Mutating a minibinder against a bacterial DUF507 protein

A tyrosine stood among the aliphatic side chains of the binding site on the target, a bacterial DUF507 domain-containing protein. The site comprised several helices, an exposed strand and the C-terminal tail, and the binder was a 66-residue miniprotein. All structures and binding outcomes described here came from computation, and none was measured.

Target sequence: MKIKPEQVDRLADQLWRAYRAKELIVLKADAAKVRAKIGEIVTRNFQEEEAIEEEARRMLASHAGEVKQAGEADPYKMFLLIKQKLAQKKGFVL

Starting binder: GKKKKALIQFDPAKELIEEGYIEIKDFDDEDYEEALEEATENPFKAVRAVVNGEYEDVEEYMKAVQ

The two are predicted to dock like this:
Amino acid sequence: MKIKPEQVDRLADQLWRAYRAKELIVLKADAAKVRAKIGEIVTRNFQEEEAIEEEARRMLASHAGEVKQAGEADPYKMFLLIKQKLAQKKGFVL
Amino acid sequence: GKKKKALIQFDPAKELIEEGYIEIKDFDDEDYEEALEEATENPFKAVRAVVNGEYEDVEEYMKAVQ
Repeated sequence: MKIKPEQVDRLADQLWRAYRAKELIVLKADAAKVRAKIGEIVTRNFQEEEAIEEEARRMLASHAGEVKQAGEADPYKMFLLIKQKLAQKKGFVL
Repeated sequence: GKKKKALIQFDPAKELIEEGYIEIKDFDDEDYEEALEEATENPFKAVRAVVNGEYEDVEEYMKAVQ
């Protein structure tokens, strides 16, 4: 999964506005630095999701030929289930 | 039990606070959480949908949420 710079900028702007909404926060660093840090956090979020998807694909591939577990024969449905469980274990928001 | 709030675990504000970039003013935390949830829920879903190839861009996603 490859997030583009303009998508990072869009999300960072939305988060920036949310943090400034109703003046609920106090900046402790330069505004540009805070905004840039938000962008870094957004980027890492999507990179972590990509890692979770890669792990889910590996788990699905390693079990594809050996298991028809109780009623779960659809590979795509199983991938989504594995991805969701991995994300939940890590506390990652999908 | 799954009492964890998914959006809170991605909430960049926690890292920003811990690293000293921002502080939360001493008043109603619920207003802060509500504003953050409203601002992030749809924008993140839209970008995730585009990144996953479900839509060509965010504007197409917004049209589809009719």

In the starting model, the binder's first helix lay against target Y19, K37 and I41, and its strand paired with the target's at V26. Its second helix covered target L11, L15 and F46, while its N-terminal loop met the tail. Each mutant was made from, and compared with, the working design, the best sequence up to that point.

The first mutant combined Y21F, I24V and L36P and was predicted to bind worse. Binder Y21 had made backbone hydrogen bonds to target K28 and A29, I24 had grazed the target strand, and binder L36 had rested on target Y19. The mutant could not be placed reliably. Proline may have disrupted the second helix, but its effect was not isolated.

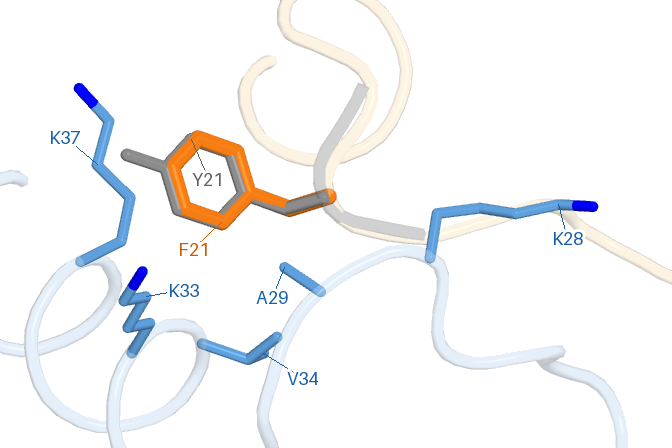
Y21F beside target K28, A29, K33, V34 and K37, with the old side chain gray, the new one orange and target residues blue. Each close-up shows one of several predicted models, with close polar atoms joined by dashes; some don't hold up in repeat predictions, and the text doesn't count them.

With F10H alone, computed binding went up. In the binder's N-terminal loop, phenylalanine had lain against target I41, N45 and V93. Histidine left I41, reached target F92, and hydrogen-bonded to N45 and the V93 backbone. A ring with polar nitrogens plausibly suited this partly polar surface. F10H entered the working design.

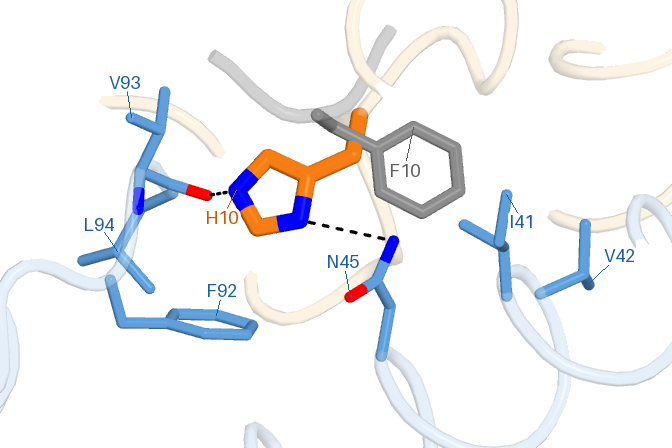
F10H among target I41, N45, F92 and V93.

The combination of Q9N, K25E and V51K ranked worse. Binder N9 hydrogen-bonded to the backbone of target V93, and E25 only brushed the target. Position 51, in the second helix, traded target K2 and I3 for F46 and a salt bridge to E49. Meanwhile, binder D11, P12 and L16 lost contacts with target Y19, L15 and I41, respectively, which may have outweighed the gains.

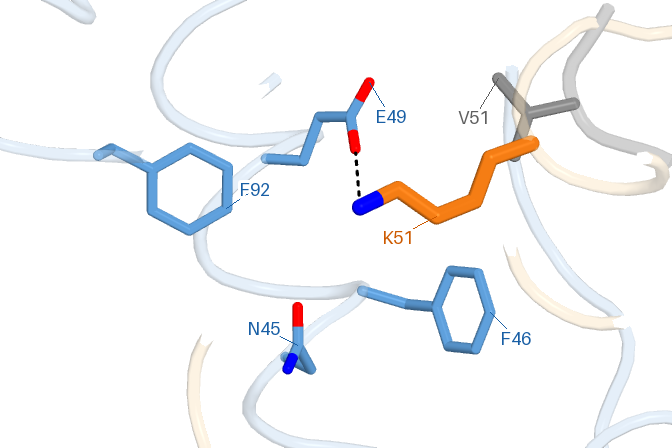
V51K near target F46 and E49, with the old binder overlaid on the new pose.

A39I made predicted binding far weaker. This alanine in the second helix had scarcely reached target A18. Isoleucine met target Y19 and L24, but the binder shifted, and its L36 and T40 came away from target Y19 and L15, respectively. The larger side chain probably kept the helix from seating closely.

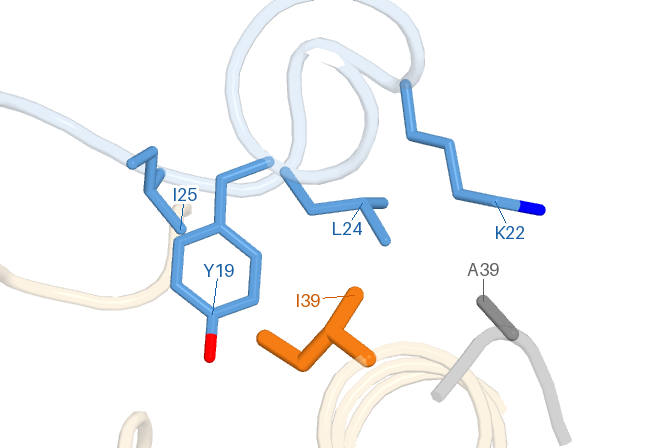
A39I near target Y19, K22, L24 and I25, with the old binder overlaid on the new pose.

The P43K mutant ranked far worse. Proline in the second helix had touched target Q14, and lysine added L15, but binder D11 and T40 lost their contacts with target Y19. A compact, rigid residue may have fitted here better than a long, charged one.

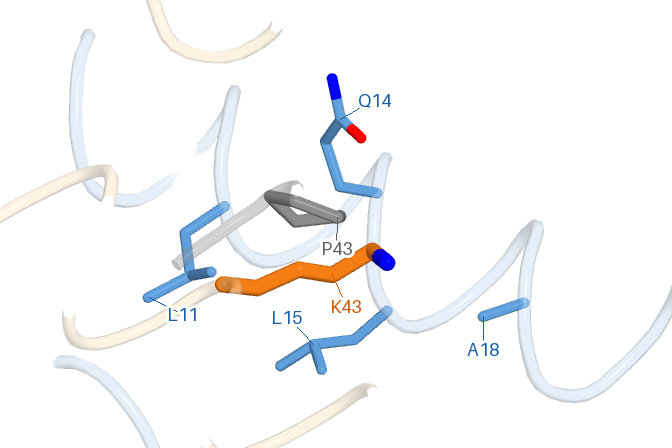
P43K beside target L11, Q14, L15 and A18.

Together, Q9V, H10M and D57S left computed binding about the same. Methionine kept contact with target F92 without histidine's hydrogen bonds, and serine gave up the bond to target Q7. New nonpolar contacts, from binder V9 to target F46 and binder I8 to target F92, may have compensated. The mutations were not kept.

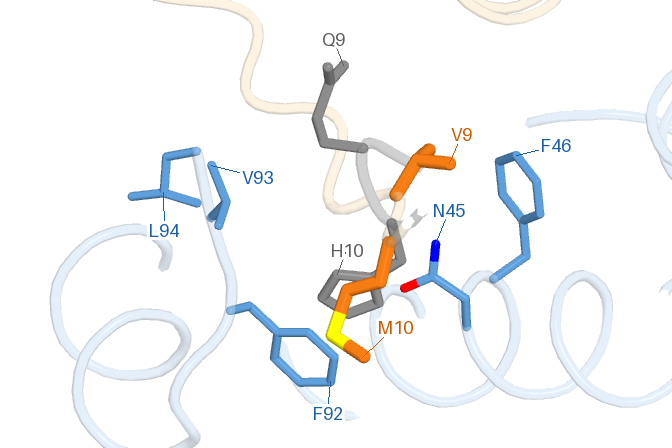
H10M and Q9V near target N45, F46, F92 and V93.

I24L, in the binder's strand, was predicted to bind worse. Both side chains only skimmed target L24 and I25, so their direct contacts did not explain the result. Isoleucine's greater preference for strand conformations may have mattered.

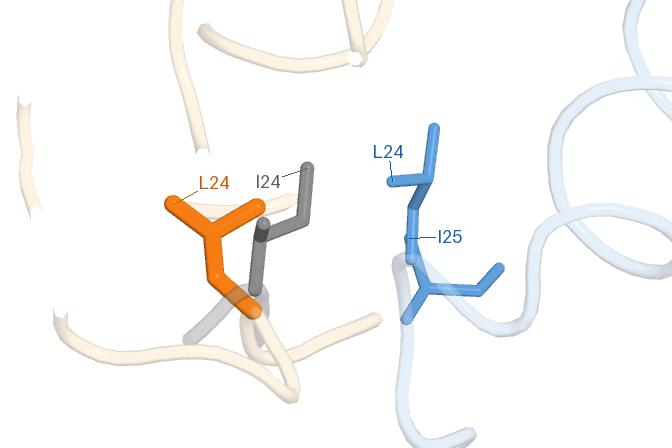
Binder mutation I24L beside target L24 and I25.

Computed binding fell sharply with K5A, H10F and T40N. Position 5 had no lasting contact before or after. Phenylalanine moved from the tail toward target L15, I41 and V42, giving up histidine's hydrogen bonds. Binder N40 stayed against target L15 and hydrogen-bonded to Y19. Reversing F10H probably contributed, although the three effects could not be separated.

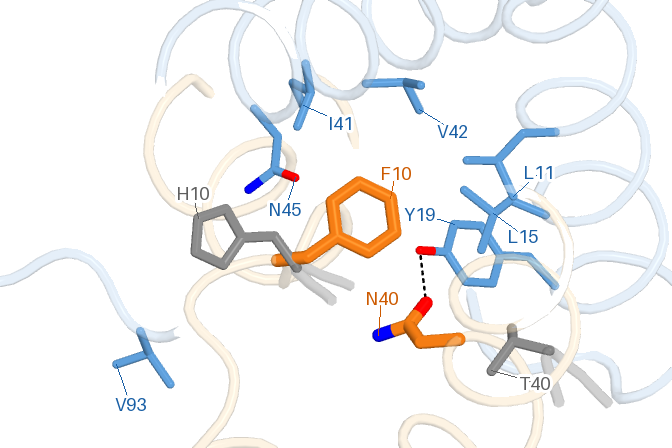
H10F and T40N among target L15, Y19, I41, V42 and N45.

A mutant carrying K4F, Q9F and A39W ranked worse. Position 4 stayed off the interface, while F9 spread across target N45, E48, E49, I52 and F92, and W39 leaned on target A18. Binder D11 and L36 both lost target Y19, as they had with A39I, suggesting that bulk at position 39 was again a liability.

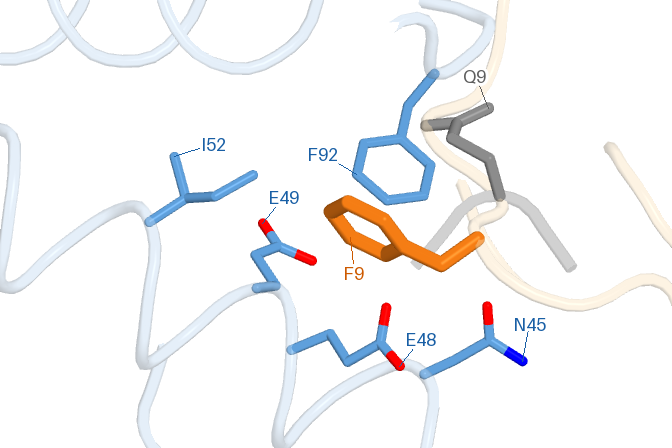
Q9F near target N45, E48, E49, I52 and F92, with the old binder overlaid on the new pose.

K25E by itself made the design much less likely to bind, by the model. The loop lysine had lacked a stable partner, whereas glutamate touched target L24 and V26 and formed a backbone hydrogen bond with L24. These local gains did not explain the decline. Possible causes were the added negative charge near target E23 and binder D57's lost bond to target Q7.

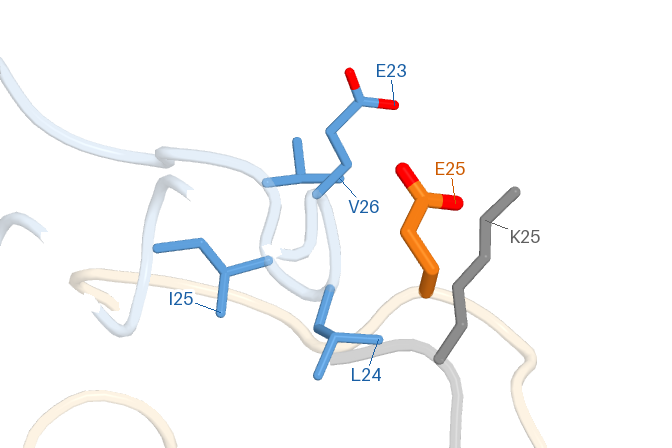
K25E alongside target E23, L24, I25 and V26.

Predicted binding was weaker with H10R, Y21F and A39I. Arginine lost the tail contacts and brought a positive charge close to target R44. Binder F21 preserved the backbone bond to target K28, which needed no hydroxyl. Binder I39 pressed against target Y19, L24 and I25, and the pose shifted. Repulsion and crowding were both plausible causes.

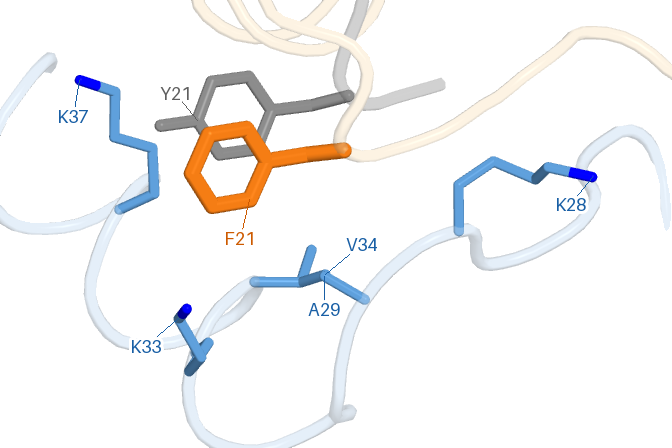
Y21F beside target K28, A29, K33, V34 and K37.

The H10F, P12V and Y32E mutant was predicted to bind far worse. Valine in the first helix added target Y19 and I38 to proline's contacts with L15 and I41, but neither F10 nor E32 held a steady contact. The binder shifted, and its L36 and T40 lost target Y19 and L15, respectively, suggesting a disturbance well beyond the mutated positions.

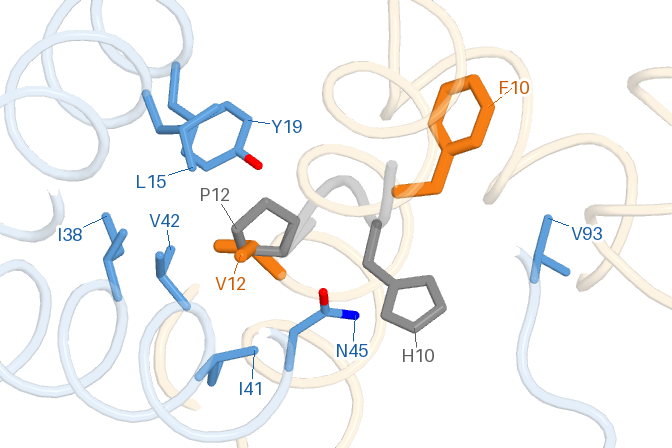
P12V and H10F with target L15, Y19, I38, I41 and N45.

E15D ranked about level with the working design. Aspartate in the first helix retained both the contact with target I41 and the salt bridge to R44, so a shorter acid apparently sufficed. It was not carried forward.

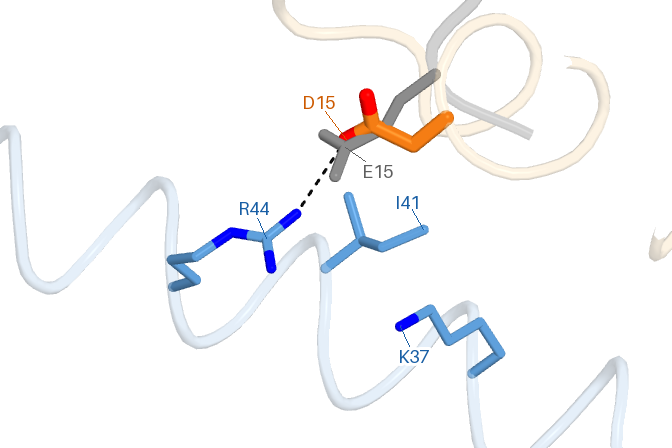
E15D near target K37, I41 and R44.

With A39V, computed binding dropped steeply. Valine touched target A18, Y19, K22 and L24, where alanine had only grazed A18, while binder D57 and V58 lost their hydrogen bonds to target Q7. Even modest extra bulk here seemed to unsettle distant contacts.

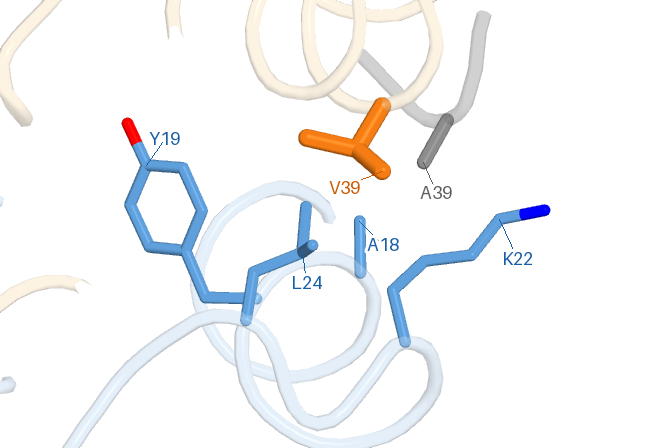
A39V among target A18, Y19, K22 and L24.

L36Y ranked far worse. Leucine in the second helix had nestled against target Y19 and L24, but tyrosine made only glancing contact with either. The binder's third helix also lost contacts with target Q7, R10 and Q14. The long, flat ring probably could not occupy the space that leucine had filled.

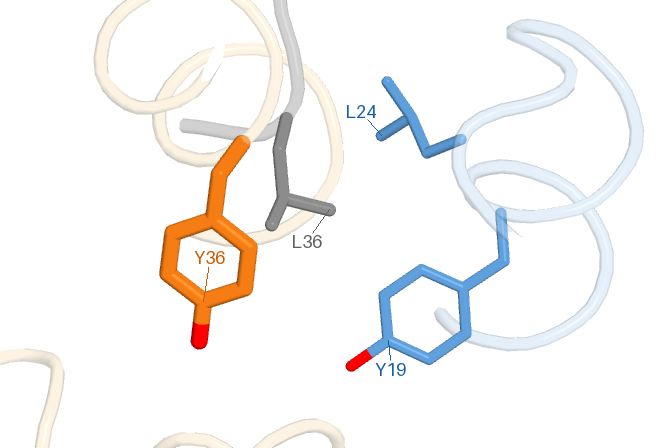
L36Y beside target Y19 and L24.

The mutant with Q9N, V47Y and E56D was predicted to bind better. In the second helix, Y47 kept valine's contacts with target L11 and F46, lost I3, and hydrogen-bonded to E49 and the N45 backbone. Tyrosine seemed suited to this boundary between nonpolar and polar surface. Binder N9, replacing a largely unengaged glutamine, hydrogen-bonded to target N45 and the V93 backbone, while D56 remained peripheral. No mutation could be credited alone, and all three joined the working design.

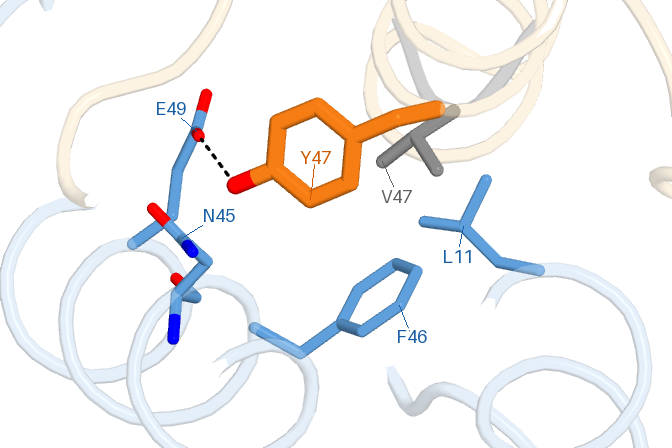
V47Y near target L11, N45, F46 and E49, with the old binder overlaid on the new pose.

Introducing K25E, T40S and Y47L made predicted binding far weaker. Leucine retained only target L11 from tyrosine's partners, and serine kept target Y19 but lost L15. Glutamate added a contact with target V26, but K25E had already been costly alone, so the decline could not be assigned solely to losing tyrosine.

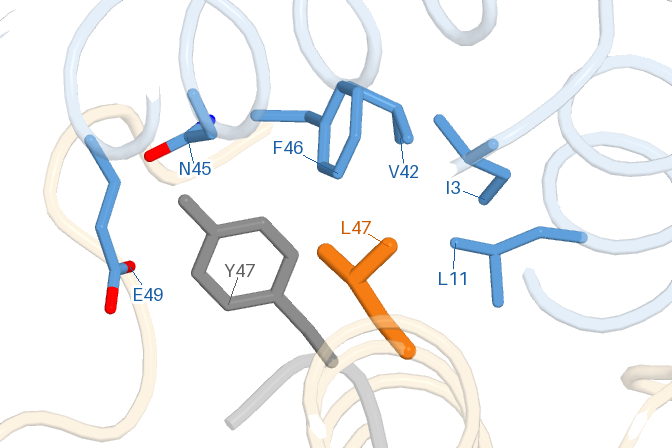
Y47L among target L11, N45, F46 and E49.

The best design overall carried Q9N, F10H, V47Y and E56D. It ranked far better than the starting binder, and its interface was predicted with confidence.

Final binder: GKKKKALINHDPAKELIEEGYIEIKDFDDEDYEEALEEATENPFKAYRAVVNGEYDDVEEYMKAVQ

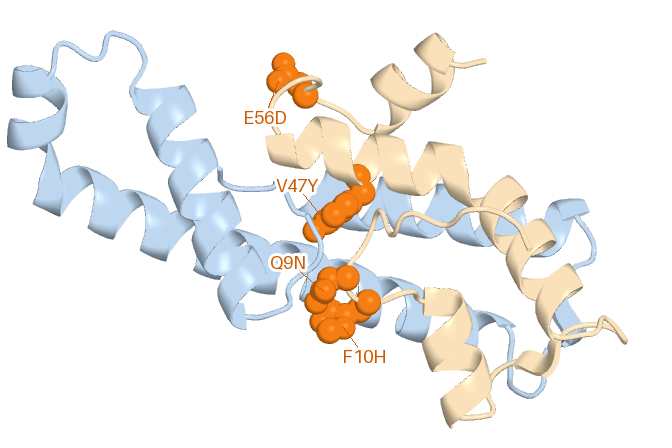
The final complex, with the target pale blue, the binder pale orange and the side chains changed from the start as orange spheres.

Taken together, the predictions favored a closely fitted, largely nonpolar center. Binder P12, A13 and L16 covered target I41, Y19 and I38, while binder L36, T40, P43 and F44 lay over target Y19 and L15. Beside this center, binder Y21, E23 and K25 paired their backbone with target K28, V26 and L24. Acidic side chains at binder positions 15, 19 and 57 met target R44, K37 and R10, with either acid serving at 15. Several of these positions were never varied, so their roles rested on modelled contacts alone.

Around target N45, E49 and the tail, the predictions favored side chains that could both pack and form hydrogen bonds: histidine at binder position 10 and, as part of a combination, asparagine at 9 and tyrosine at 47. Elsewhere in the binder, they favored keeping isoleucine at 24, leucine at 36 and proline at 43, and avoiding glutamate at 25 or side chains larger than alanine at 39. Added local contacts often came at the expense of others, and were not in themselves a sign of stronger predicted binding.